An aspartate in a surface loop stands out at this site, a negative charge flanked by leucines and close to a largely nonpolar set of strands. It belongs to the target, an HMA domain-containing protein from Rhodobacterales, shown here as what may be a single domain. The binder is an antibody Fv.

Target: MKTLMIFSVPKMTCGHCISAIEKGIKAKGPSAVIATDLDLYLVTVQSTLEQAAVRQTIVDAGYDASVA

Starting antibody: VH: QVQLLESGGKLVKPGGSLRLSCAASGFTFEDSAMIWIRQAPGKGLEWISYIRARNGKKIYADSLMGRFTISRDNAKNSLYLQMNSLRTEDTAVYYCARRSPYDDEDSGGLRLDMHWGQGTLVTVSS VL: DIVMTQSPLSLPVTPGEPASISCRSSQSLDNSSGMAYLEWYLQKPGQSPQLLIYLASFRASGVPDRFSGSGSGTDFTLKISRVEAEDAGVYYCMQGMSSPRTFGGGTKVEIK

Structure prediction before any mutation:
């Protein structure tokens, strides 16, 4: 079952950052649906992936992330 | 608890200027995006301006034509809207709003939330 | 600017019955992964607006599960499965796809 996850990603400041994060998450969960908010530095993910795994994927893309 | 209190709304003549303030409490102000939304009497909502978290990017509705400036003072937990060259169509209740994630105890997870102040009335009339 | 068009303008409903509100945008609100940047707000009489739905289908904090959002692309719907008296007010859709963000004209839900 897909769950909704929201992460704070304070260093996500541009479109390149968004692409890197989306690509990383899609590689682990191709059915993931991702939205970003550059105003609040938020990444919203709907996926069957575990929350900790998604957070780590964002970190692996180079951006500190915390559960918002 | 989150509180937003707008102030500064009053009667102003066309061509005049006015500065609105929004005092915030109950959250980490600098981590939030802050928004001004207005509602003319008997009309719908109009998003007019927001400022990203910290002293980030400022965005304005095209209809403002450069007449308004949004700003924030993170040390005072305050959001401002400087309005110049006011017109009668700027008559509205002006709302201060905050977007943030929220920990929803009922669902055991986080949801997006939005908090609004009560609004301050600006009347532009001769 | 993206134009948001709501219908109907006014929606009288009987308590306990379903209600449905339509919102159409002049451009697609979908991002590349299929998430739509569409929100729904309710303004109850004499109150500030409140967020109901974000990203087309996700309920905001404290919003009862009788509210549901659906749609993609340019066509979106808010449904109330069983209307209650406290649901009266004006409902607005809003797009967050491009700047400036824009609201629909509103749908007034009245309890009969």
């Amino acid at each position: 079952m897909k769950t909704l996850m929201i992460f704070s990603v304070p260093k996500m400041t541009c479109g390149h950052c968004i692409s890197a994060i989306e690509k990383g998450i899609k590689a682990k969960g191709p059915s993931a649906v991702i939205a970003t908010d550059l105003d609040l530095y938020l990444v919203t993910v709907q996926s069957t992936l575990e929350q900790a795994a998604v957070r780590q994927t964002i970190v692996d893309a180079g951006y500190d992330a915390s559960v918002a | 608890q989150v509180q937003l209190l707008e102030s500064g709304g009053k009667l102003v003549k066309p061509g005049g200027s006015l500065r609105l303030s929004c005092a915030a409490s109950g959250f980490t102000f600098e981590d939030s995006a802050m928004i001004w939304i207005r509602q003319a009497p008997g009309k719908g909502l109009e998003w007019i301006s927001y400022i990203r978290a910290r002293n980030g990017k400022k965005i304005y509705a095209d209809s403002l034509m450069g007449r308004f400036t949004i700003s924030r003072d993170n040390a005072k937990n305050s959001l401002y809207l400087q309005m110049n060259s006011l017109r009668t169509e700027d008559t509205a209740v002006y709302y201060c709003a905050r977007r943030s994630p929220y920990d929803d105890e009922d669902s055991g997870g986080l949801r997006l939330d939005m908090h609004w102040g009560q609004g301050t009335l600006v009347t532009v009339s001769s | 600017d993206i134009v948001m068009t709501q219908s109907p303008l006014s929606l009288p409903v009987t308590p306990g019955e379903p209600a449905s509100i339509s919102c159409r945008s002049s451009q697609s609100l979908d991002n590349s992964s299929g998430m739509a940047y569409l929100e729904w707000y309710l303004q109850k009489p004499g109150q500030s607006p409140q967020l109901l739905i974000y990203l087309a289908s996700f309920r905001a904090s404290g919003v009862p599960d009788r509210f549901s959002g659906s749609g993609s692309g340019t066509d979106f719907t808010l449904k109330i499965s069983r209307v209650e008296a406290e649901d009266a007010g004006v409902y607005y859709c809003m797009q967050g796809m491009s700047s400036p963000r824009t609201f629909g004209g509103g749908t007034k839900v009245e309890i009969k």

All structures and outcomes here are computed, so each change in binding is a forecast that no experiment has checked. Numbering runs sequentially along each chain. Antibody residues are marked heavy or light, and unmarked residues are the target's.

At the start, heavy Tyr50, heavy Arg52 and light Arg101 surround that aspartate, Asp39. CDR-H3 lies against Leu40, Leu42, Val67 and Ala68, while CDR-L1 follows the strand from Val33 to Thr36. Each mutant is built on the current lead, the best design so far, and compared with it.

## Two light-chain aromatics

What happens with light Tyr37→Ser in CDR-L1 and light Phe58→Arg in CDR-L2?

Prediction: The pair is expected to reduce affinity. Light Tyr37 rests on Ala35 and hydrogen-bonds to the Thr36 backbone, while light Phe58 covers Leu4 and Gln46. The mutant has no reliable pose, but serine is probably too short for the first job and arginine too polar for the second.

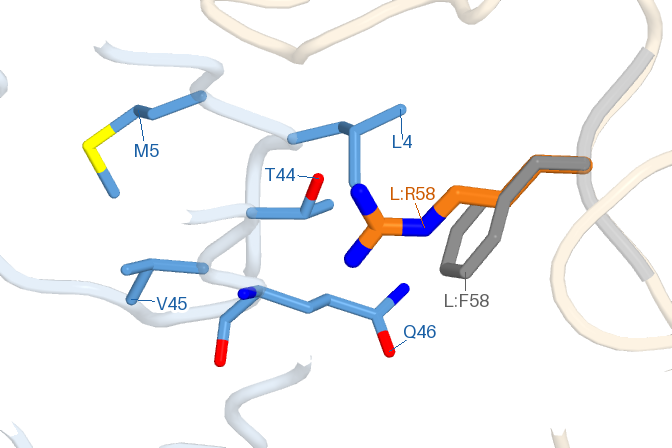
Light Phe58→Arg overlaid on the lead's pose near Leu4 and Gln46, with the old side chain gray, the new one orange and target residues blue. Only one of the repeated predictions is pictured each time, with dashes for its possible hydrogen bonds; some don't hold up in repeat predictions, and the text doesn't count them.

## An arginine and an asparagine

How do heavy Arg99→Glu in CDR-H3 and light Asn31→Ile in CDR-L1 fare?

Prediction: This mutant underperforms in silico. Heavy Arg99 lies against Leu40, and light Asn31 hydrogen-bonds to the Ile34 backbone. The new arrangement is uncertain, though isoleucine's side chain cannot make that bond, and glutamate may be unwelcome near Asp39.

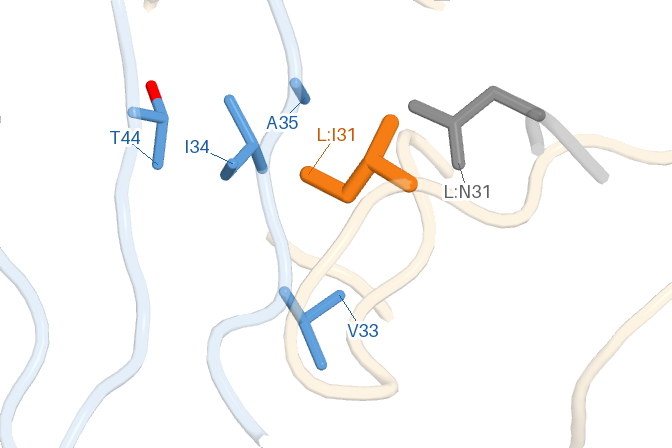
Light Asn31→Ile overlaid on the lead's pose beside Val33, Ile34 and Ala35.

## Heavy positions 32 and 110

What about heavy Ser32→Tyr in CDR-H1 with heavy Leu110→Lys in CDR-H3?

Prediction: Binding is expected to stay about level. Heavy Ser32 has no steady partner, whereas heavy Leu110 sits on Val67 and Ala68. Lysine's long stem might stand in for leucine, but the mutant cannot be placed with confidence. The lead is retained.

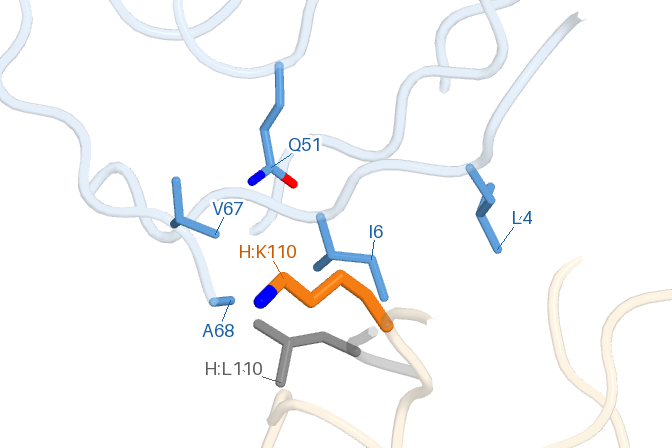
Heavy Leu110→Lys with Ile6, Val67 and Ala68.

## The far end of CDR-H3

Does heavy Leu112→Met make a difference?

Prediction: The modelled affinity hardly moves. The leucine only brushes Ile6 and Leu42, and methionine brushes Leu42 alone, while heavy Leu110 loses its contact with Val67. Exchanging similar nonpolar side chains at the fringe seems to matter little, and the lead stays.

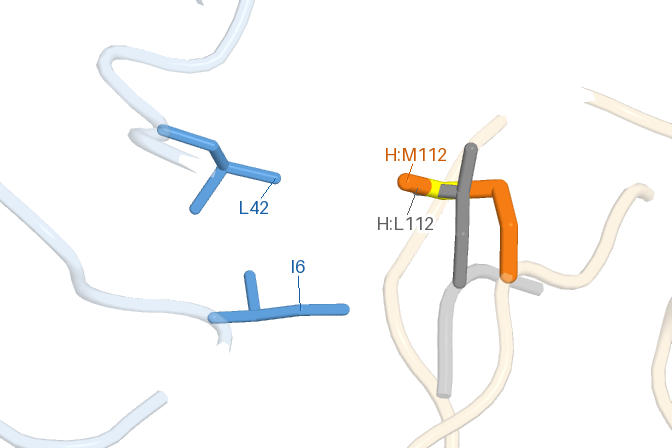
Heavy Leu112→Met near Ile6 and Leu42.

## Smaller residues in the second loops

What follows from heavy Tyr50→Ala in CDR-H2 and light Leu55→Gly in CDR-L2?

Prediction: The result is a predicted loss. Heavy Tyr50 both presses against Asp39 and hydrogen-bonds to it, and light Leu55 contacts Ala35 and Thr44. No dependable pose emerges, but trimming both side chains presumably leaves gaps.

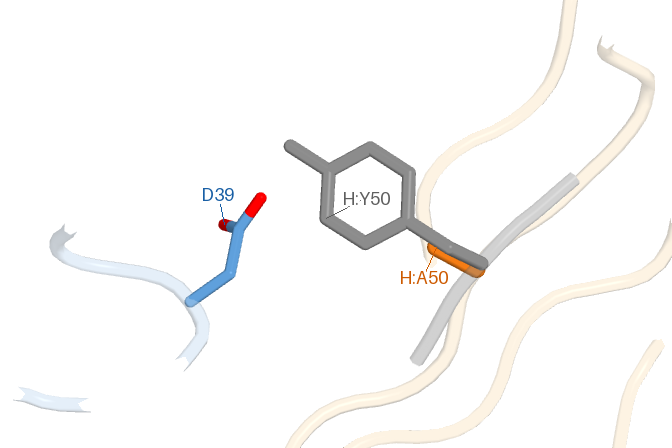
Heavy Tyr50→Ala overlaid on the lead's pose beside Asp39.

## A pair of isoleucines

How does the antibody respond to heavy Arg111→Ile in CDR-H3 and light Ser33→Ile in CDR-L1?

Prediction: Together they are predicted to diminish binding. Heavy Arg111 only grazes Ile6, while light Ser33 hydrogen-bonds to the Ile34 backbone. Losing that hydroxyl is a plausible cost, although the pose is unresolved and either replacement could be responsible.

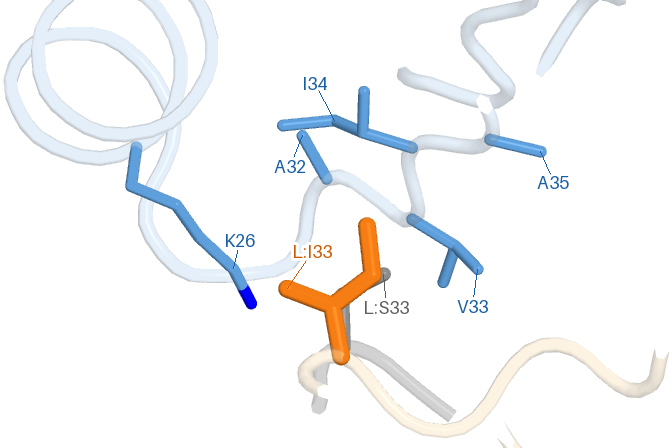
Light Ser33→Ile overlaid on the lead's pose near Val33, Ile34 and Ala35.

## Light position 31 alone

What does light Asn31→Tyr do by itself?

Prediction: It is expected to reduce affinity. The new pose is uncertain, but tyrosine's hydroxyl sits much farther out than the amide that bonds to Ile34. Alongside the earlier isoleucine mutant, this suggests that the target backbone prefers a compact polar partner here.

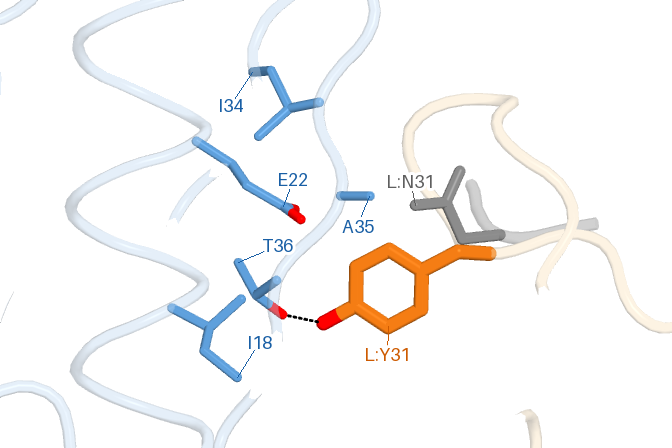
Light Asn31→Tyr near Ile34, Ala35 and Thr36.

## Light positions 34 and 58

Where do light Gly34→Met in CDR-L1 and light Phe58→Ala in CDR-L2 take the design?

Prediction: The mutant falls behind the current lead in silico. Light Gly34 just reaches Val33, so methionine may crowd that spot, and alanine cannot span Leu4 and Gln46 as the ring does. Both explanations are tentative without a trustworthy pose. The starting antibody remains the lead.

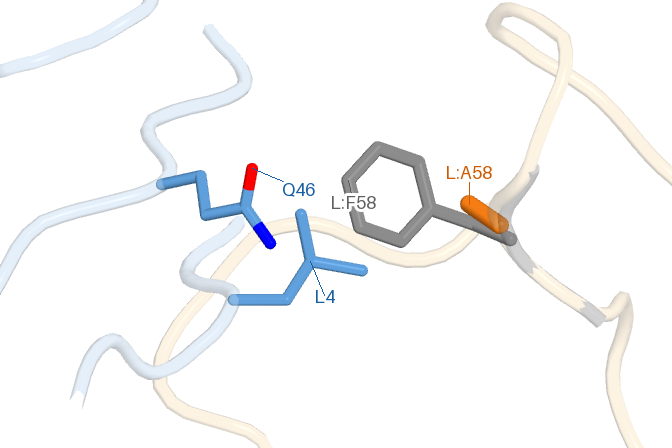
Light Phe58→Ala overlaid on the lead's pose by Leu4 and Gln46.

## Branched side chains in the heavy chain

What comes of heavy Ala33→Leu in CDR-H1 and heavy Pro101→Val in CDR-H3?

Prediction: This pair is expected to enhance affinity, and both replacements are kept. Heavy Leu33 preserves alanine's contact with Leu40 and extends to Asp39. Heavy Val101 stays on Leu42 but gives up proline's contact with Ala68. Fuller packing around the aspartate's loop may help, though neither replacement is tested alone.

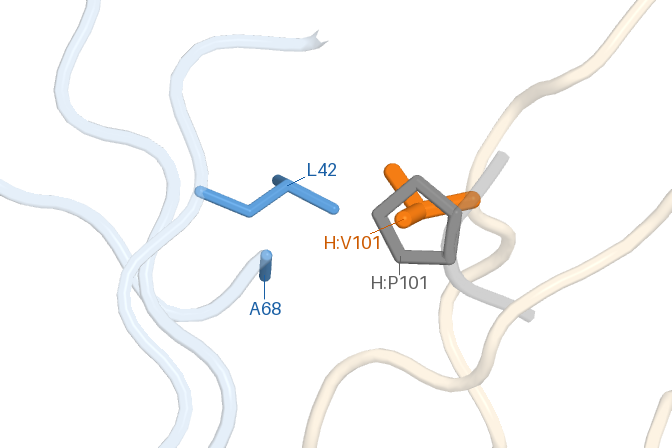
Heavy Pro101→Val with Leu42 and Ala68.

## One positive charge for another

Does light Arg101→Lys in CDR-L3 matter?

Prediction: It brings a large predicted gain and joins the current lead. After the previous replacements, the arginine no longer holds Asp39 steadily, and lysine makes only glancing contact with it. Elsewhere, heavy Arg111 now lies against Leu4 and hydrogen-bonds to its backbone. The local contact hardly explains so large an effect, so the interface may be settling differently as a whole.

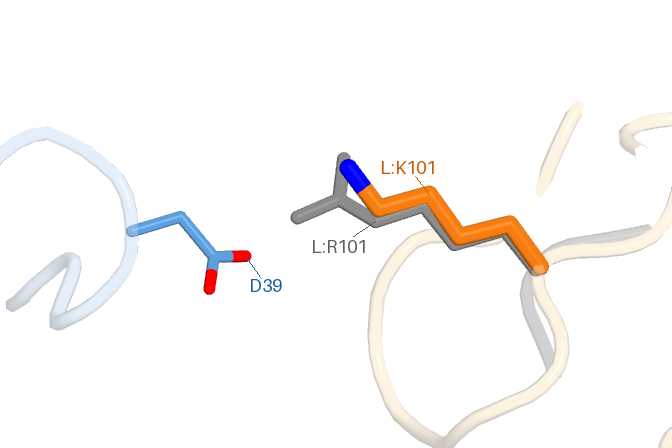
Light Arg101→Lys beside Asp39.

## Heavy positions 50 and 108

How do heavy Tyr50→Lys in CDR-H2 and heavy Gly108→Ser in CDR-H3 perform?

Prediction: They are predicted to diminish binding sharply. Lysine still lies against Asp39 and trades tyrosine's hydrogen bond for a salt bridge, while serine loses glycine's faint contact with Gln51. Heavy Leu110 also lets go of Phe7 and Val67, and heavy Arg111 loses its bond to Leu4. The new ion pair apparently cannot make up for a loosened CDR-H3.

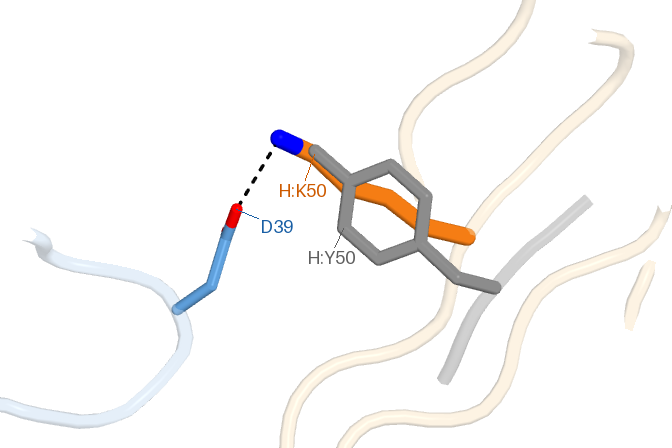
Heavy Tyr50→Lys beside Asp39.

## Longer side chains in CDR-H3

What is the effect of heavy Asp103→Glu with heavy Gly109→Met?

Prediction: A steep predicted loss follows. Heavy Asp103 skims Val67 and Ala68, and heavy Gly109 skims Gln51 and Val67. The mutant has no well-defined pose. Methionine may be too bulky for the glycine's space, and glutamate keeps a charge beside nonpolar residues.

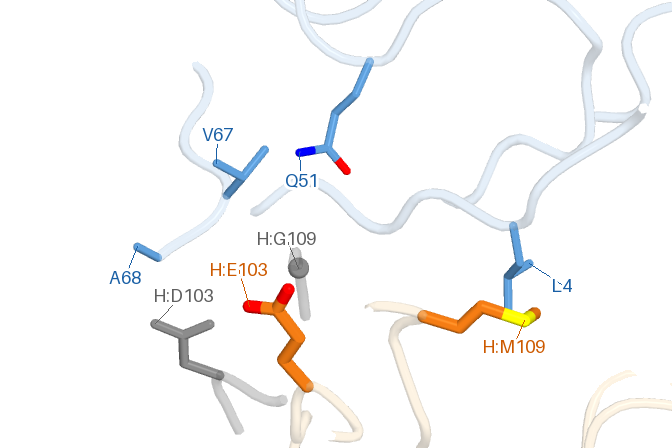
Heavy Gly109→Met and heavy Asp103→Glu overlaid on the lead's pose near Gln51, Val67 and Ala68.

## A charge on each chain

How does heavy Leu110→Asp in CDR-H3 combine with light Ser33→Lys in CDR-L1?

Prediction: The mutant underperforms badly in silico. In the current lead, heavy Leu110 nestles among Ile6, Phe7, Ser8, Val67 and Ala68, and light Ser33 bonds to the Ile34 backbone. The new contacts are unclear, but burying a short carboxylate would likely cost more than burying the lysine stem tried earlier. Losing the serine may add to the penalty.

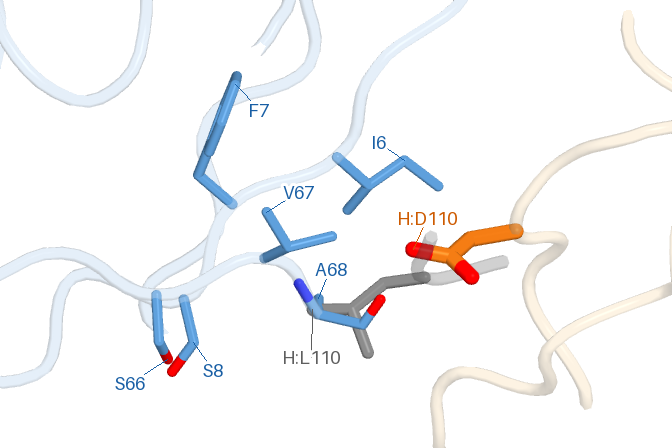
Heavy Leu110→Asp among Ile6, Phe7, Ser8, Val67 and Ala68.

## CDR-H2 and CDR-L3

What do heavy Ala53→Lys and light Gly96→Thr deliver?

Prediction: The pair is predicted to boost binding and is carried forward. Alanine only grazes Asp39 and Tyr41, whereas heavy Lys53 lies against Tyr41, although heavy Arg52 stops packing against Leu38. Light position 96 has no steady target contact before or after. Lysine on an aromatic ring is a plausible benefit, but threonine could contribute indirectly.

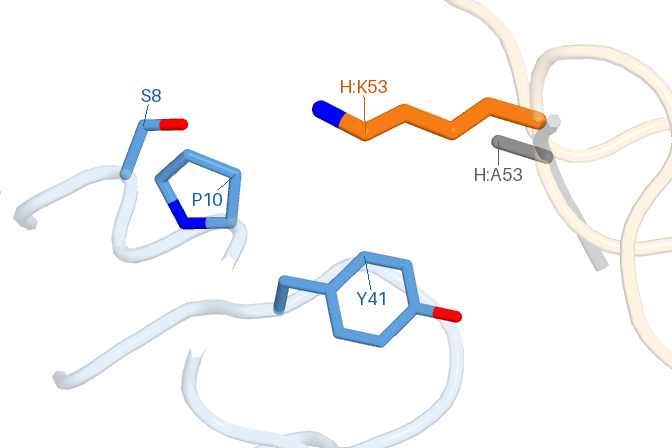
Heavy Ala53→Lys with Ser8, Pro10 and Tyr41.

## Hydroxyl groups in CDR-H3

What happens with heavy Asp103→Tyr and heavy Gly109→Ser?

Prediction: This mutant outperforms the current lead in silico and takes its place. Both original residues make only marginal contact. Heavy Tyr103 now rests on Val67, and heavy Ser109 hydrogen-bonds to Gln51 and the Ile6 backbone, while heavy Leu110 releases Ala68. Compared with glutamate and methionine, an uncharged ring and a small polar group seem better matched to this surface, though their separate shares are unknown.

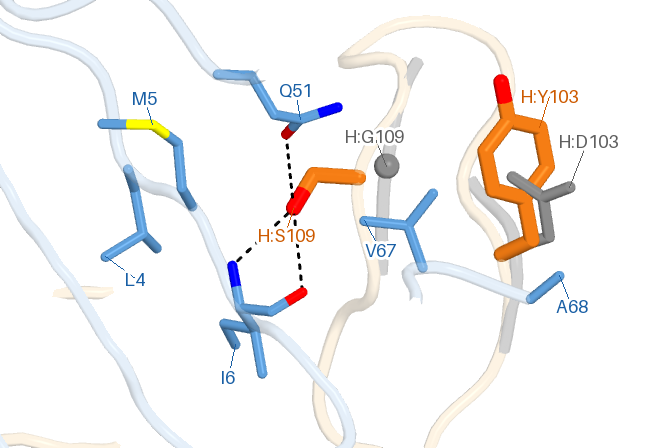
Heavy Gly109→Ser and heavy Asp103→Tyr near Ile6, Gln51 and Val67.

## Two heavy-chain arginines

What results from heavy Arg52→Asn in CDR-H2 and heavy Arg99→Trp in CDR-H3?

Prediction: Affinity is expected to fall substantially. Heavy Arg52 forms a salt bridge with Asp39 and a hydrogen bond to the Leu38 backbone, and heavy Arg99 lies against Leu40. The pose becomes uncertain, but asparagine lacks arginine's charge and reach, and tryptophan may fit poorly. Neither is kept.

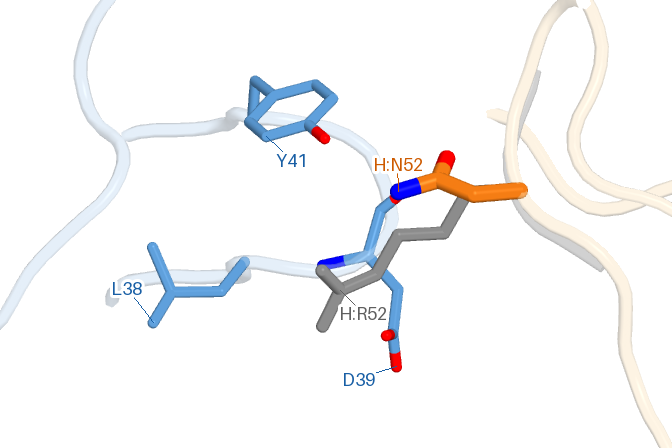
Heavy Arg52→Asn overlaid on the lead's pose by Leu38, Asp39 and Tyr41.

## What the target wants

The best design overall carries heavy Ala33→Leu, Ala53→Lys, Pro101→Val, Asp103→Tyr and Gly109→Ser, plus light Gly96→Thr and Arg101→Lys. Its interface is modelled with confidence, and its predicted binding is far better than the starting antibody's.

Final antibody: VH: QVQLLESGGKLVKPGGSLRLSCAASGFTFEDSLMIWIRQAPGKGLEWISYIRKRNGKKIYADSLMGRFTISRDNAKNSLYLQMNSLRTEDTAVYYCARRSVYYDEDSGSLRLDMHWGQGTLVTVSS VL: DIVMTQSPLSLPVTPGEPASISCRSSQSLDNSSGMAYLEWYLQKPGQSPQLLIYLASFRASGVPDRFSGSGSGTDFTLKISRVEAEDAGVYYCMQTMSSPKTFGGGTKVEIK

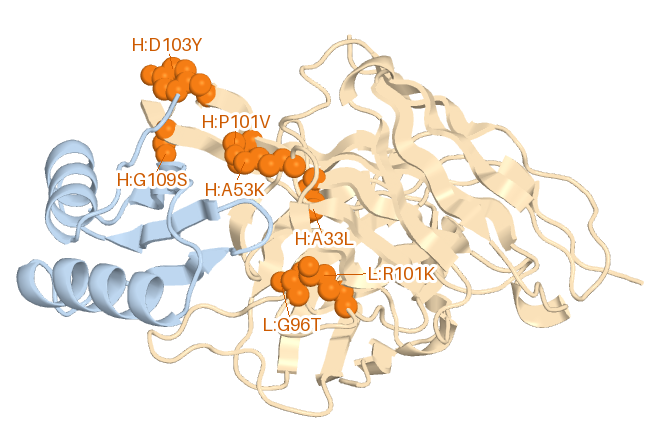
The whole final complex, with the target pale blue, the antibody pale orange and side chains that differ from the start as orange spheres.

Around Asp39, the predictions favor a mix of charge and packing. Heavy Arg52 and light Lys101 form salt bridges in the final model, heavy Tyr50 supplies a hydrogen bond, and heavy Leu33 adds nonpolar bulk. Nearby, heavy Arg99, Lys53 and Val101 cover Leu40, Tyr41 and Leu42, respectively.

At exposed target backbone, they favor well-placed polar groups: compact light Asn31 and Ser33 for Ile34, light Tyr37 for Thr36, heavy Ser109 for Ile6 and heavy Arg111 for Leu4. On the nonpolar surfaces, they favor aliphatic or aromatic side chains, with heavy Leu110 and Tyr103 around Val67, light Met35 and Leu55 on Ala35, and light Phe58 on Leu4.

The predictions argue against bulky replacements for the small polar residues of CDR-L1, shrinking the packing side chains, placing an acid at heavy position 110, or giving up heavy Tyr50 or Arg52. Most of that evidence comes from paired replacements with uncertain poses, so it says more about combinations than about any single residue.